A helix-borne aspartate sits beside a patch of leucines and valines on this bacterial magnesium transporter, with a cluster of glutamates on the far side. The binder is a nanobody, and both chains are numbered sequentially, without an antibody scheme. All structures and binding effects here are computed rather than measured.

The target, possibly one domain of the protein: MPTHRSPEDLPVAALVAPDILALLEESPTDIAAETEELHPADLADVVELLPPERVPLFLTALPRDRAADVLRIVPVG

The starting nanobody: DVQLQESGGGSVQAGGSLTLSCTASGLGSRINIMGWYRQAPGKERELIATISRAGATEYKDSVQGRFIITRDNTGDNTKSTVTLQMNRLKPEDTAVYYCNTVTLSYGQVTWGQGTRVTVSS

Predicted starting complex, target first:
Amino acid sequence: MPTHRSPEDLPVAALVAPDILALLEESPTDIAAETEELHPADLADVVELLPPERVPLFLTALPRDRAADVLRIVPVG
Amino acid sequence: DVQLQESGGGSVQAGGSLTLSCTASGLGSRINIMGWYRQAPGKERELIATISRAGATEYKDSVQGRFIITRDNTGDNTKSTVTLQMNRLKPEDTAVYYCNTVTLSYGQVTWGQGTRVTVSS
Repeated sequence: MPTHRSPEDLPVAALVAPDILALLEESPTDIAAETEELHPADLADVVELLPPERVPLFLTALPRDRAADVLRIVPVG
Repeated sequence: DVQLQESGGGSVQAGGSLTLSCTASGLGSRINIMGWYRQAPGKERELIATISRAGATEYKDSVQGRFIITRDNTGDNTKSTVTLQMNRLKPEDTAVYYCNTVTLSYGQVTWGQGTRVTVSS
């Protein structure tokens, strides 16, 4: 698990997932820049909240190394 | 850098209401979380309410049901106005109230002057 996250108990992914989903629909090419300040662990939590059909688009919209970091965190199964 | 200015504080009797306002500028991303913090004398600053740009909220248990955070993002993407409606105020709500971004990974945190709320019995 990553050693750094947002303040304890704050559900960052739940707070920003609607913004991310809207951005995926409006302008997926903006995802990389607009999520740059979010921790990979929070992005992994977002992956678990998104509709499954939107997950490939979200991951593809991230820079390759960021997407890889997120995938290492996402629980298998 | 993010610039923050709080206003709306004052003195009220227990059971009263106040509305705090925060103007934020210099926001670097469309996807951000804004929050209200408070600091009572001799205590640590605590985060009590948060709001995302889309309007998703979270509250600390001590204020849940009494405080309402709202956010207006009209205009420039680098700016927001964040409001805290405080109802059924209690003496333990007495504090200086601050707004700020909720920093996720890094970034300089610059606090505004805050706005004082005093709730008397």

Each step modifies the reference, the best design so far. Substitutions always belong to the binder.

We begin with R30K, S52G and L104I. R30 in CDR1 contacts the target's D30 and E34, S52 in CDR2 hydrogen-bonds to its L15 backbone and D19, and L104 in CDR3 grazes its E37 and L38. Predicted affinity stays about level, so the reference stands. Lysine preserves the salt bridge to D30, and I104 settles against L38. The serine's bonds disappear, but the binder's R53 backbone picks up D19, perhaps compensating.

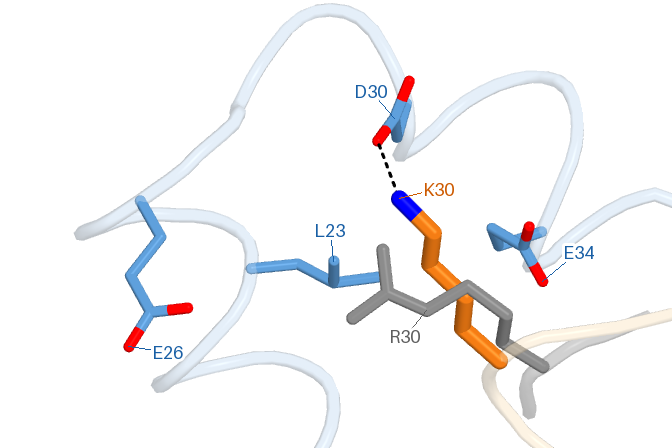
R30K near target L23, E26, D30 and E34, with the old side chain gray, the new one orange and target residues blue. The close-ups each come from a single predicted structure, whose polar contacts are dashed; the description keeps to bonds found in a majority of the models.

Next come A54D and Y106R. A54 in CDR2 bonds through its backbone to the target's D19, while Y106 in CDR3 rests on its E37. Grafting these onto the reference loosens the modelled grip. The pose shifts, R106 hardly reaches E37, and the salt bridge to the target's D30 breaks. D54 puts a carboxylate beside D19, so repulsion plausibly contributes.

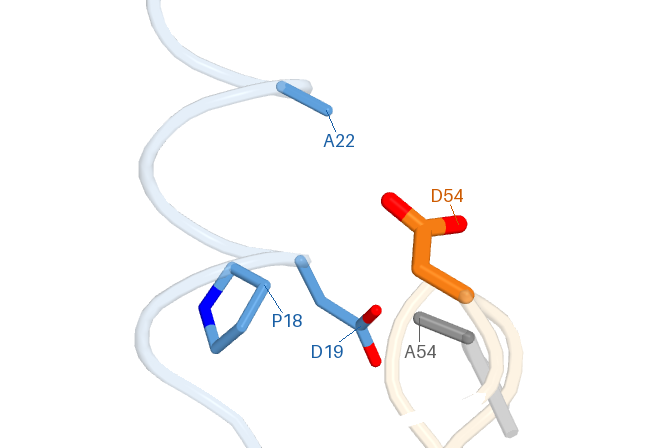
A54D with target P18, D19 and A22.

S52G returns with R53M, removing the serine's bonds to target L15 and D19 and an arginine that only brushes D19. The resulting binder is predicted to be little different, and is not kept. M53 lies against D19 and bonds to it through the backbone, again suggesting that the main chain can stand in for the serine.

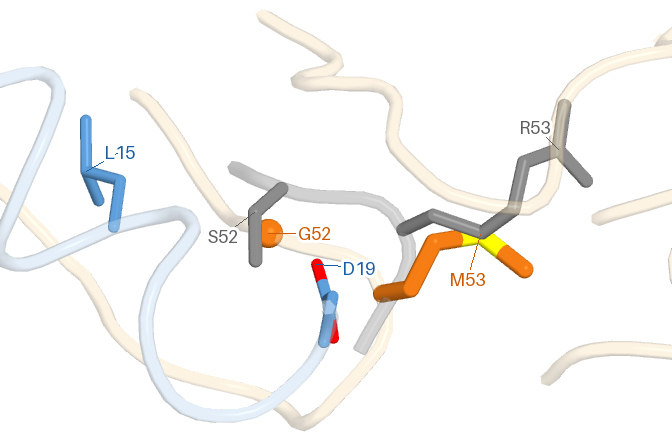
S52G and R53M with target L15 and D19.

I33W and A54R replace the CDR1 isoleucine nestled against target V12, L15 and V16 and the alanine bonded to D19. Predicted binding falls far below the reference, and no reliable pose emerges. Tryptophan may be too big for this patch, though the bulk of arginine could also be responsible.

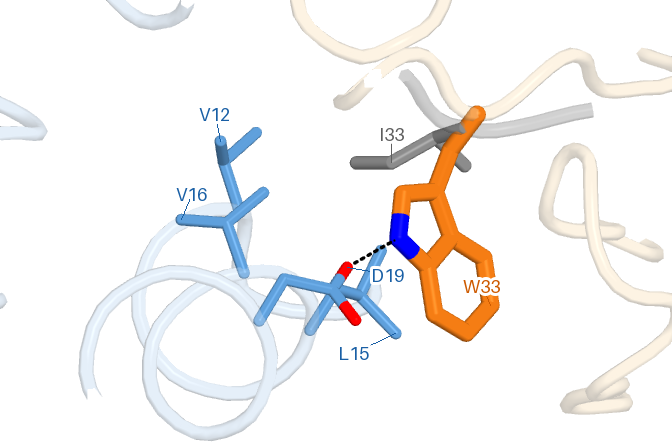
I33W with target V12, L15, V16 and D19.

S29P and S105G remove serines that hydrogen-bond to the target's E34 and E37 backbone, respectively. This variant roughly matches the reference in modelled binding and is set aside. P29 leans on both glutamates, while G105 makes no lasting contact. Those hydrogen bonds seem either cheap to lose or replaceable by packing.

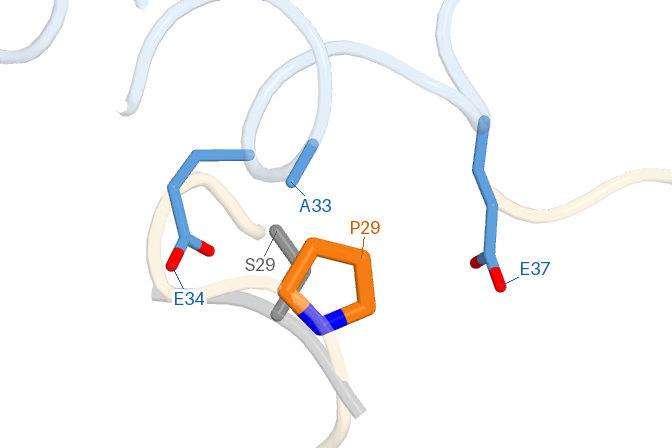
S29P with target A33, E34 and E37.

R53Y, E58P and L104P follow. R53 skims the target's D19, E58 in CDR2 lies over its P11 and L15, and L104 skims its E37 and L38. Predicted affinity sinks far below the reference, with no trustworthy pose to inspect. Proline restricts the backbone and lacks an amide hydrogen, so either one could distort the binder, but the cause is unresolved.

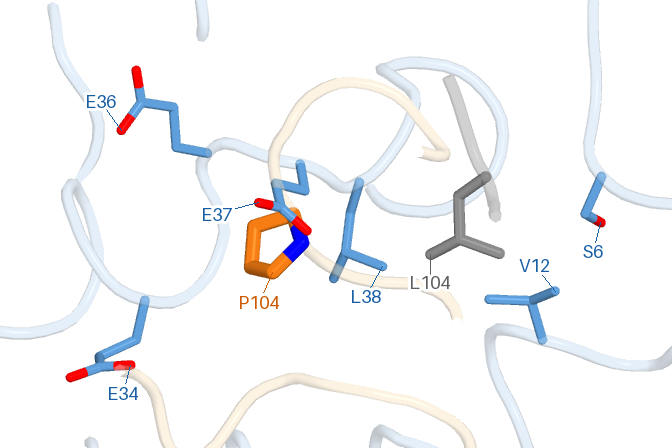
L104P laid onto the earlier design's pose, with target S6, V12, E34, E36, E37 and L38.

I31A and T50V alter a CDR1 residue touching target V16, D19, I20 and E34 and a CDR2 residue touching L10. The computed grip is about unchanged, and the reference stays. A31 gives up its packing but bonds backbone to backbone with E34, while V50 reaches both L10 and L15. Gains and losses may cancel.

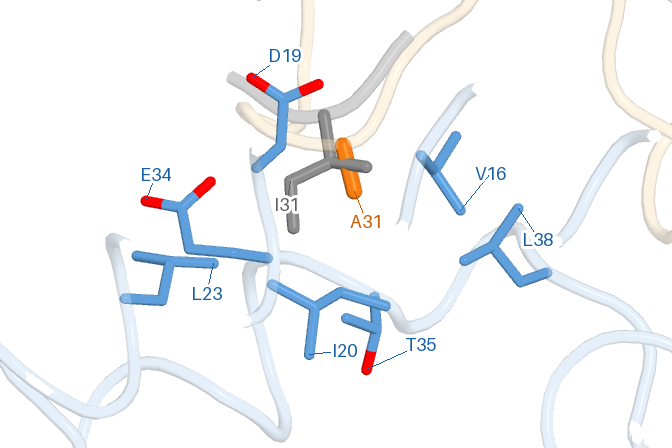
I31A with target V16, D19, I20, L23, E34, T35 and L38.

T50S and E58Y replace the threonine on the target's L10 and the glutamate over its P11 and L15. Carrying both, the nanobody is predicted to bind more strongly and becomes the reference. S50 now meets L15, and Y58 sits on P11. Elsewhere, the binder's I31 gains a backbone bond to E34 and its A54 reaches P18, although several polar contacts go, including the D30 salt bridge. A ring against proline, with one less negative charge facing an acidic target, is a plausible explanation, but neither substitution is tested alone.

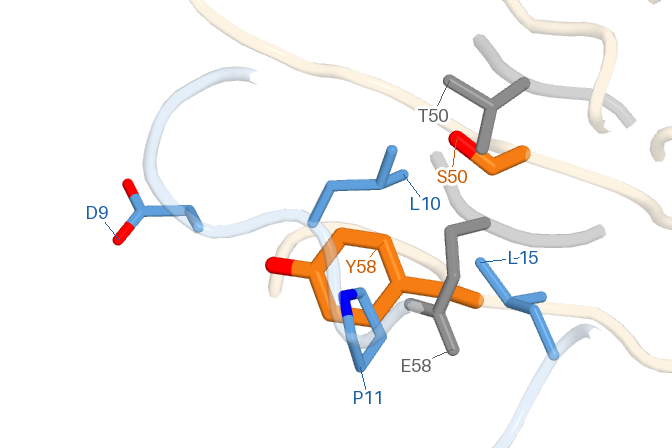
E58Y and T50S with target D9, L10, P11 and L15.

Then come Y58F, L104I and S105A. Y58 covers the target's P11, L104 now lies on its V16 and L38 with backbone bonds to E37 and L38, and S105 touches E37. The variant outperforms the reference in predicted binding and replaces it. F58 keeps P11, I104 keeps the hydrophobic contacts without the backbone bonds, and A105 rests on E34 and bonds to its backbone. CDR3 may be better seated, though the credit cannot be divided.

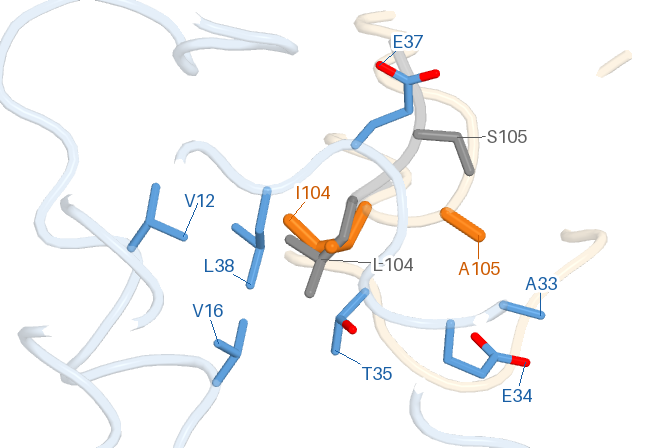
L104I and S105A with target V12, V16, A33, E34, T35, E37 and L38.

A56L and G107K enlarge a CDR2 alanine on the target's L15 and a CDR3 glycine barely reaching its E37. This binder falls far short of the reference in the model. L56 adds P18 and K107 lies against E37, but binder I31 loses its bond to E34, S50 leaves L15, and S52 releases D19. The extra bulk may prop the interface open.

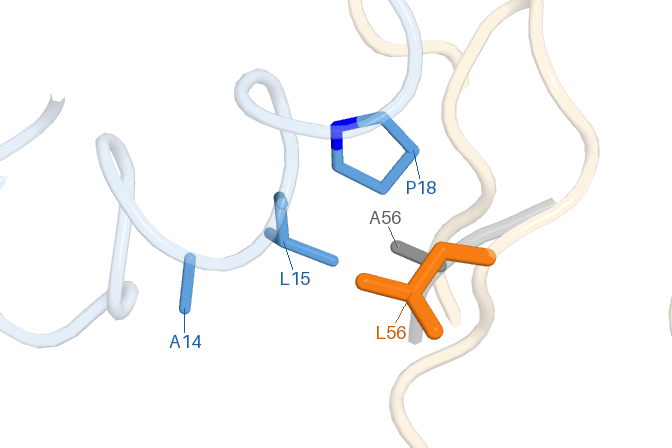
A56L with target A14, L15 and P18.

A56L is next paired with A105R, changing the alanines on target L15 and E34. Predicted affinity again drops far below the reference. R105 forms a salt bridge with E34 and touches A33, yet the binder's I31 and S50 lose contacts much as before. Suspicion falls on the shared leucine, although it is never tried alone.

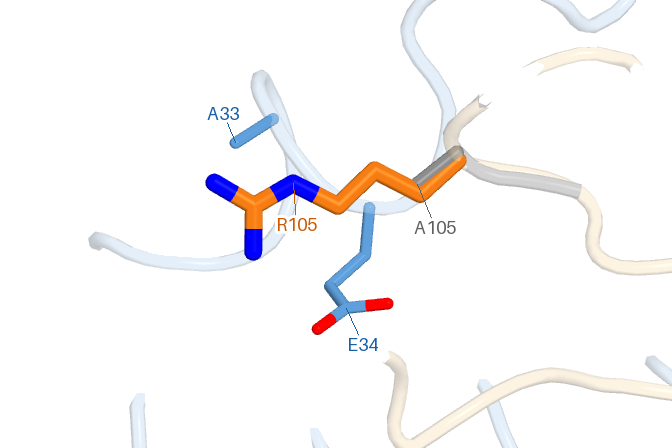
A105R with target A33 and E34.

I31M, I104S and A105N change the isoleucines flanking the target's V16 and the alanine on its E34. Grafting them on greatly loosens the predicted grip. M31 extends to T35 and L38, but S104 and N105 only graze E37. Losing CDR3's hydrophobic hold on V16 and L38 probably matters, and methionine's reach does not rescue it.

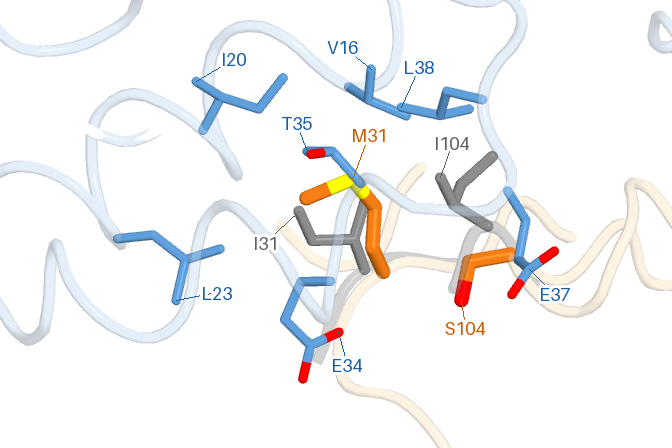
I31M and I104S with target V16, I20, L23, E34, T35, E37 and L38.

S29D, F58I and G107A replace a serine skimming the target's E34, the ring on its P11 and a glycine near its E37. The nanobody is expected to bind more weakly than the reference. I58 touches P11 and L15, and A107 touches E37, but D29 brings negative charge close to E34, and the binder's A105 loses its backbone bond there. Repulsion and the missing ring are both candidates.

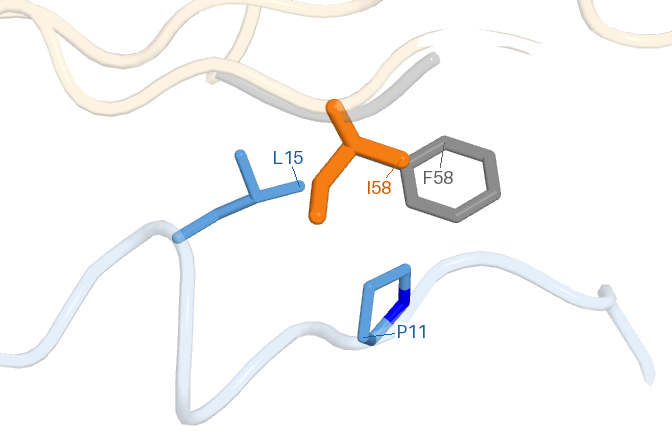
F58I with target P11 and L15.

F58L and I104L put leucines in place of the ring on target P11 and the isoleucine on V16 and L38. Modelled binding underperforms the reference. Both leucines retain those contacts, and L104 adds V12 and a backbone bond to E37, while framework L47 leaves the target's L10. The contacts explain little, though a flat ring may suit P11 better.

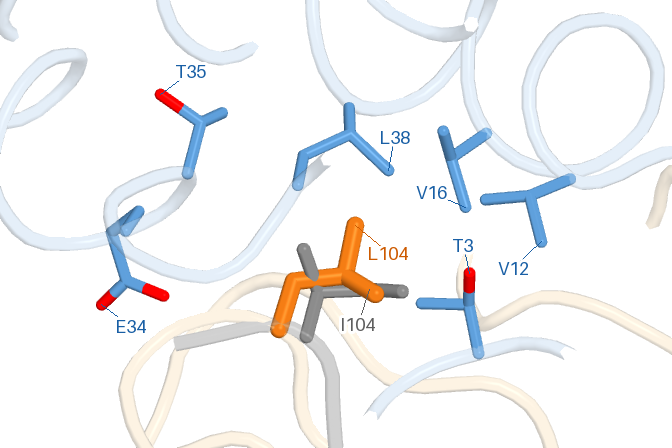
I104L with target T3, V12, V16, E34, T35 and L38.

S52G now comes with Y106S. S52 bonds to the target's L15 and D19, and Y106 by now hardly touches its E37. This variant outperforms the reference in predicted binding and takes its place. G52 and S106 make little contact, but the binder's R53 backbone again bonds to D19. Glycine may let the loop settle, though S52G brought no net gain in earlier combinations, so the background or the loss of tyrosine may matter.

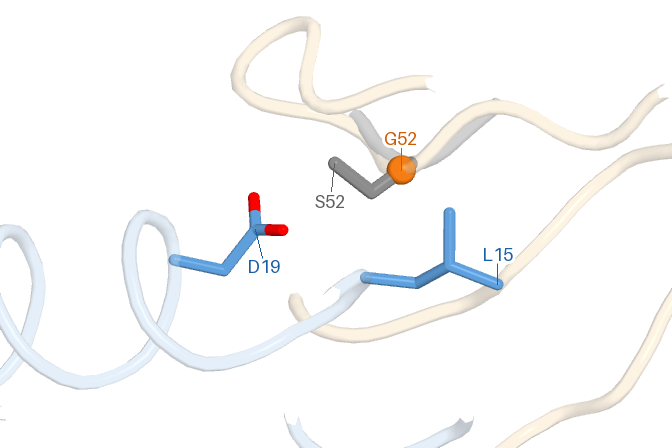
S52G with target L15 and D19.

S50T and G52L enlarge the serine on the target's L15 and the glycine facing its L15 and D19. Predicted affinity sinks far below the reference, and no dependable pose is found. Threonine was accommodated at 50 in the starting design, so crowding by L52 is the likelier cause.

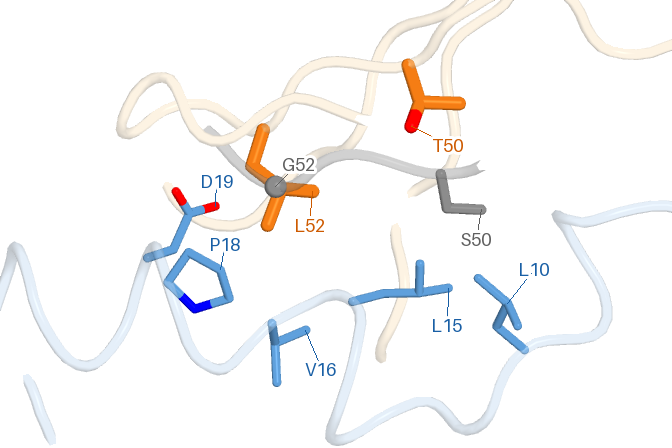
G52L and S50T with target L10, L15, V16, P18 and D19.

R30K, F58Y and S106T are conservative substitutions. R30 now pairs with the target's E26 and contacts its E34, F58 covers its P11, and S106 skims its E37. The computed grip is about the same, and the reference stands. K30 switches its salt bridge to the target's D30, while the other contacts persist. Either basic residue, and either ring, seems acceptable.

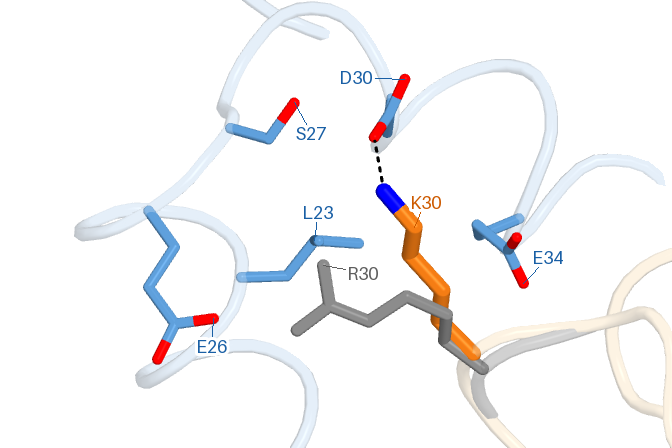
R30K with target L23, E26, S27, D30 and E34.

The best design overall therefore carries T50S, S52G, E58F, L104I, S105A and Y106S. It is predicted to bind far better than the start, with a confidently modelled interface.

Its sequence: DVQLQESGGGSVQAGGSLTLSCTASGLGSRINIMGWYRQAPGKERELIASIGRAGATFYKDSVQGRFIITRDNTGDNTKSTVTLQMNRLKPEDTAVYYCNTVTIASGQVTWGQGTRVTVSS

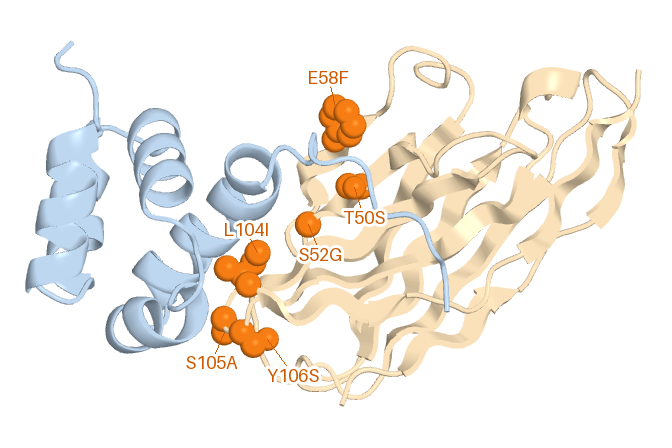
The final complex, with the target pale blue, the binder pale orange and side chains that differ from the start as orange spheres.

The predictions favor a compact hydrophobic face on this target. Binder I33 covers target L10, V12, L15 and V16, I31 meets V16 and I20, and I104 holds V16 and L38, with framework L47 also on L10. An aromatic ring at 58 suits the target's P11. Small residues at 50, 52, 54 and 56 appear to let CDR2 lie close to L15, P18 and D19.

The favored polar contacts come mostly from the binder's backbone: 53 and 54 to the target's D19, and 30, 31 and 105 to its E34, with A105 also reaching E37. Arginine or lysine at 30 can pair with the target's E26 or D30, and a small residue suffices at 106.

With the caution that substitutions came in groups, the predictions argue against bulk at 33, 52, 54 or 56, proline at 58 or 104, a small polar residue at 104, and new acids near the target's D19 or E34. Adding positive charge is no shortcut, since every variant that did so is predicted to bind worse despite the acidic surface.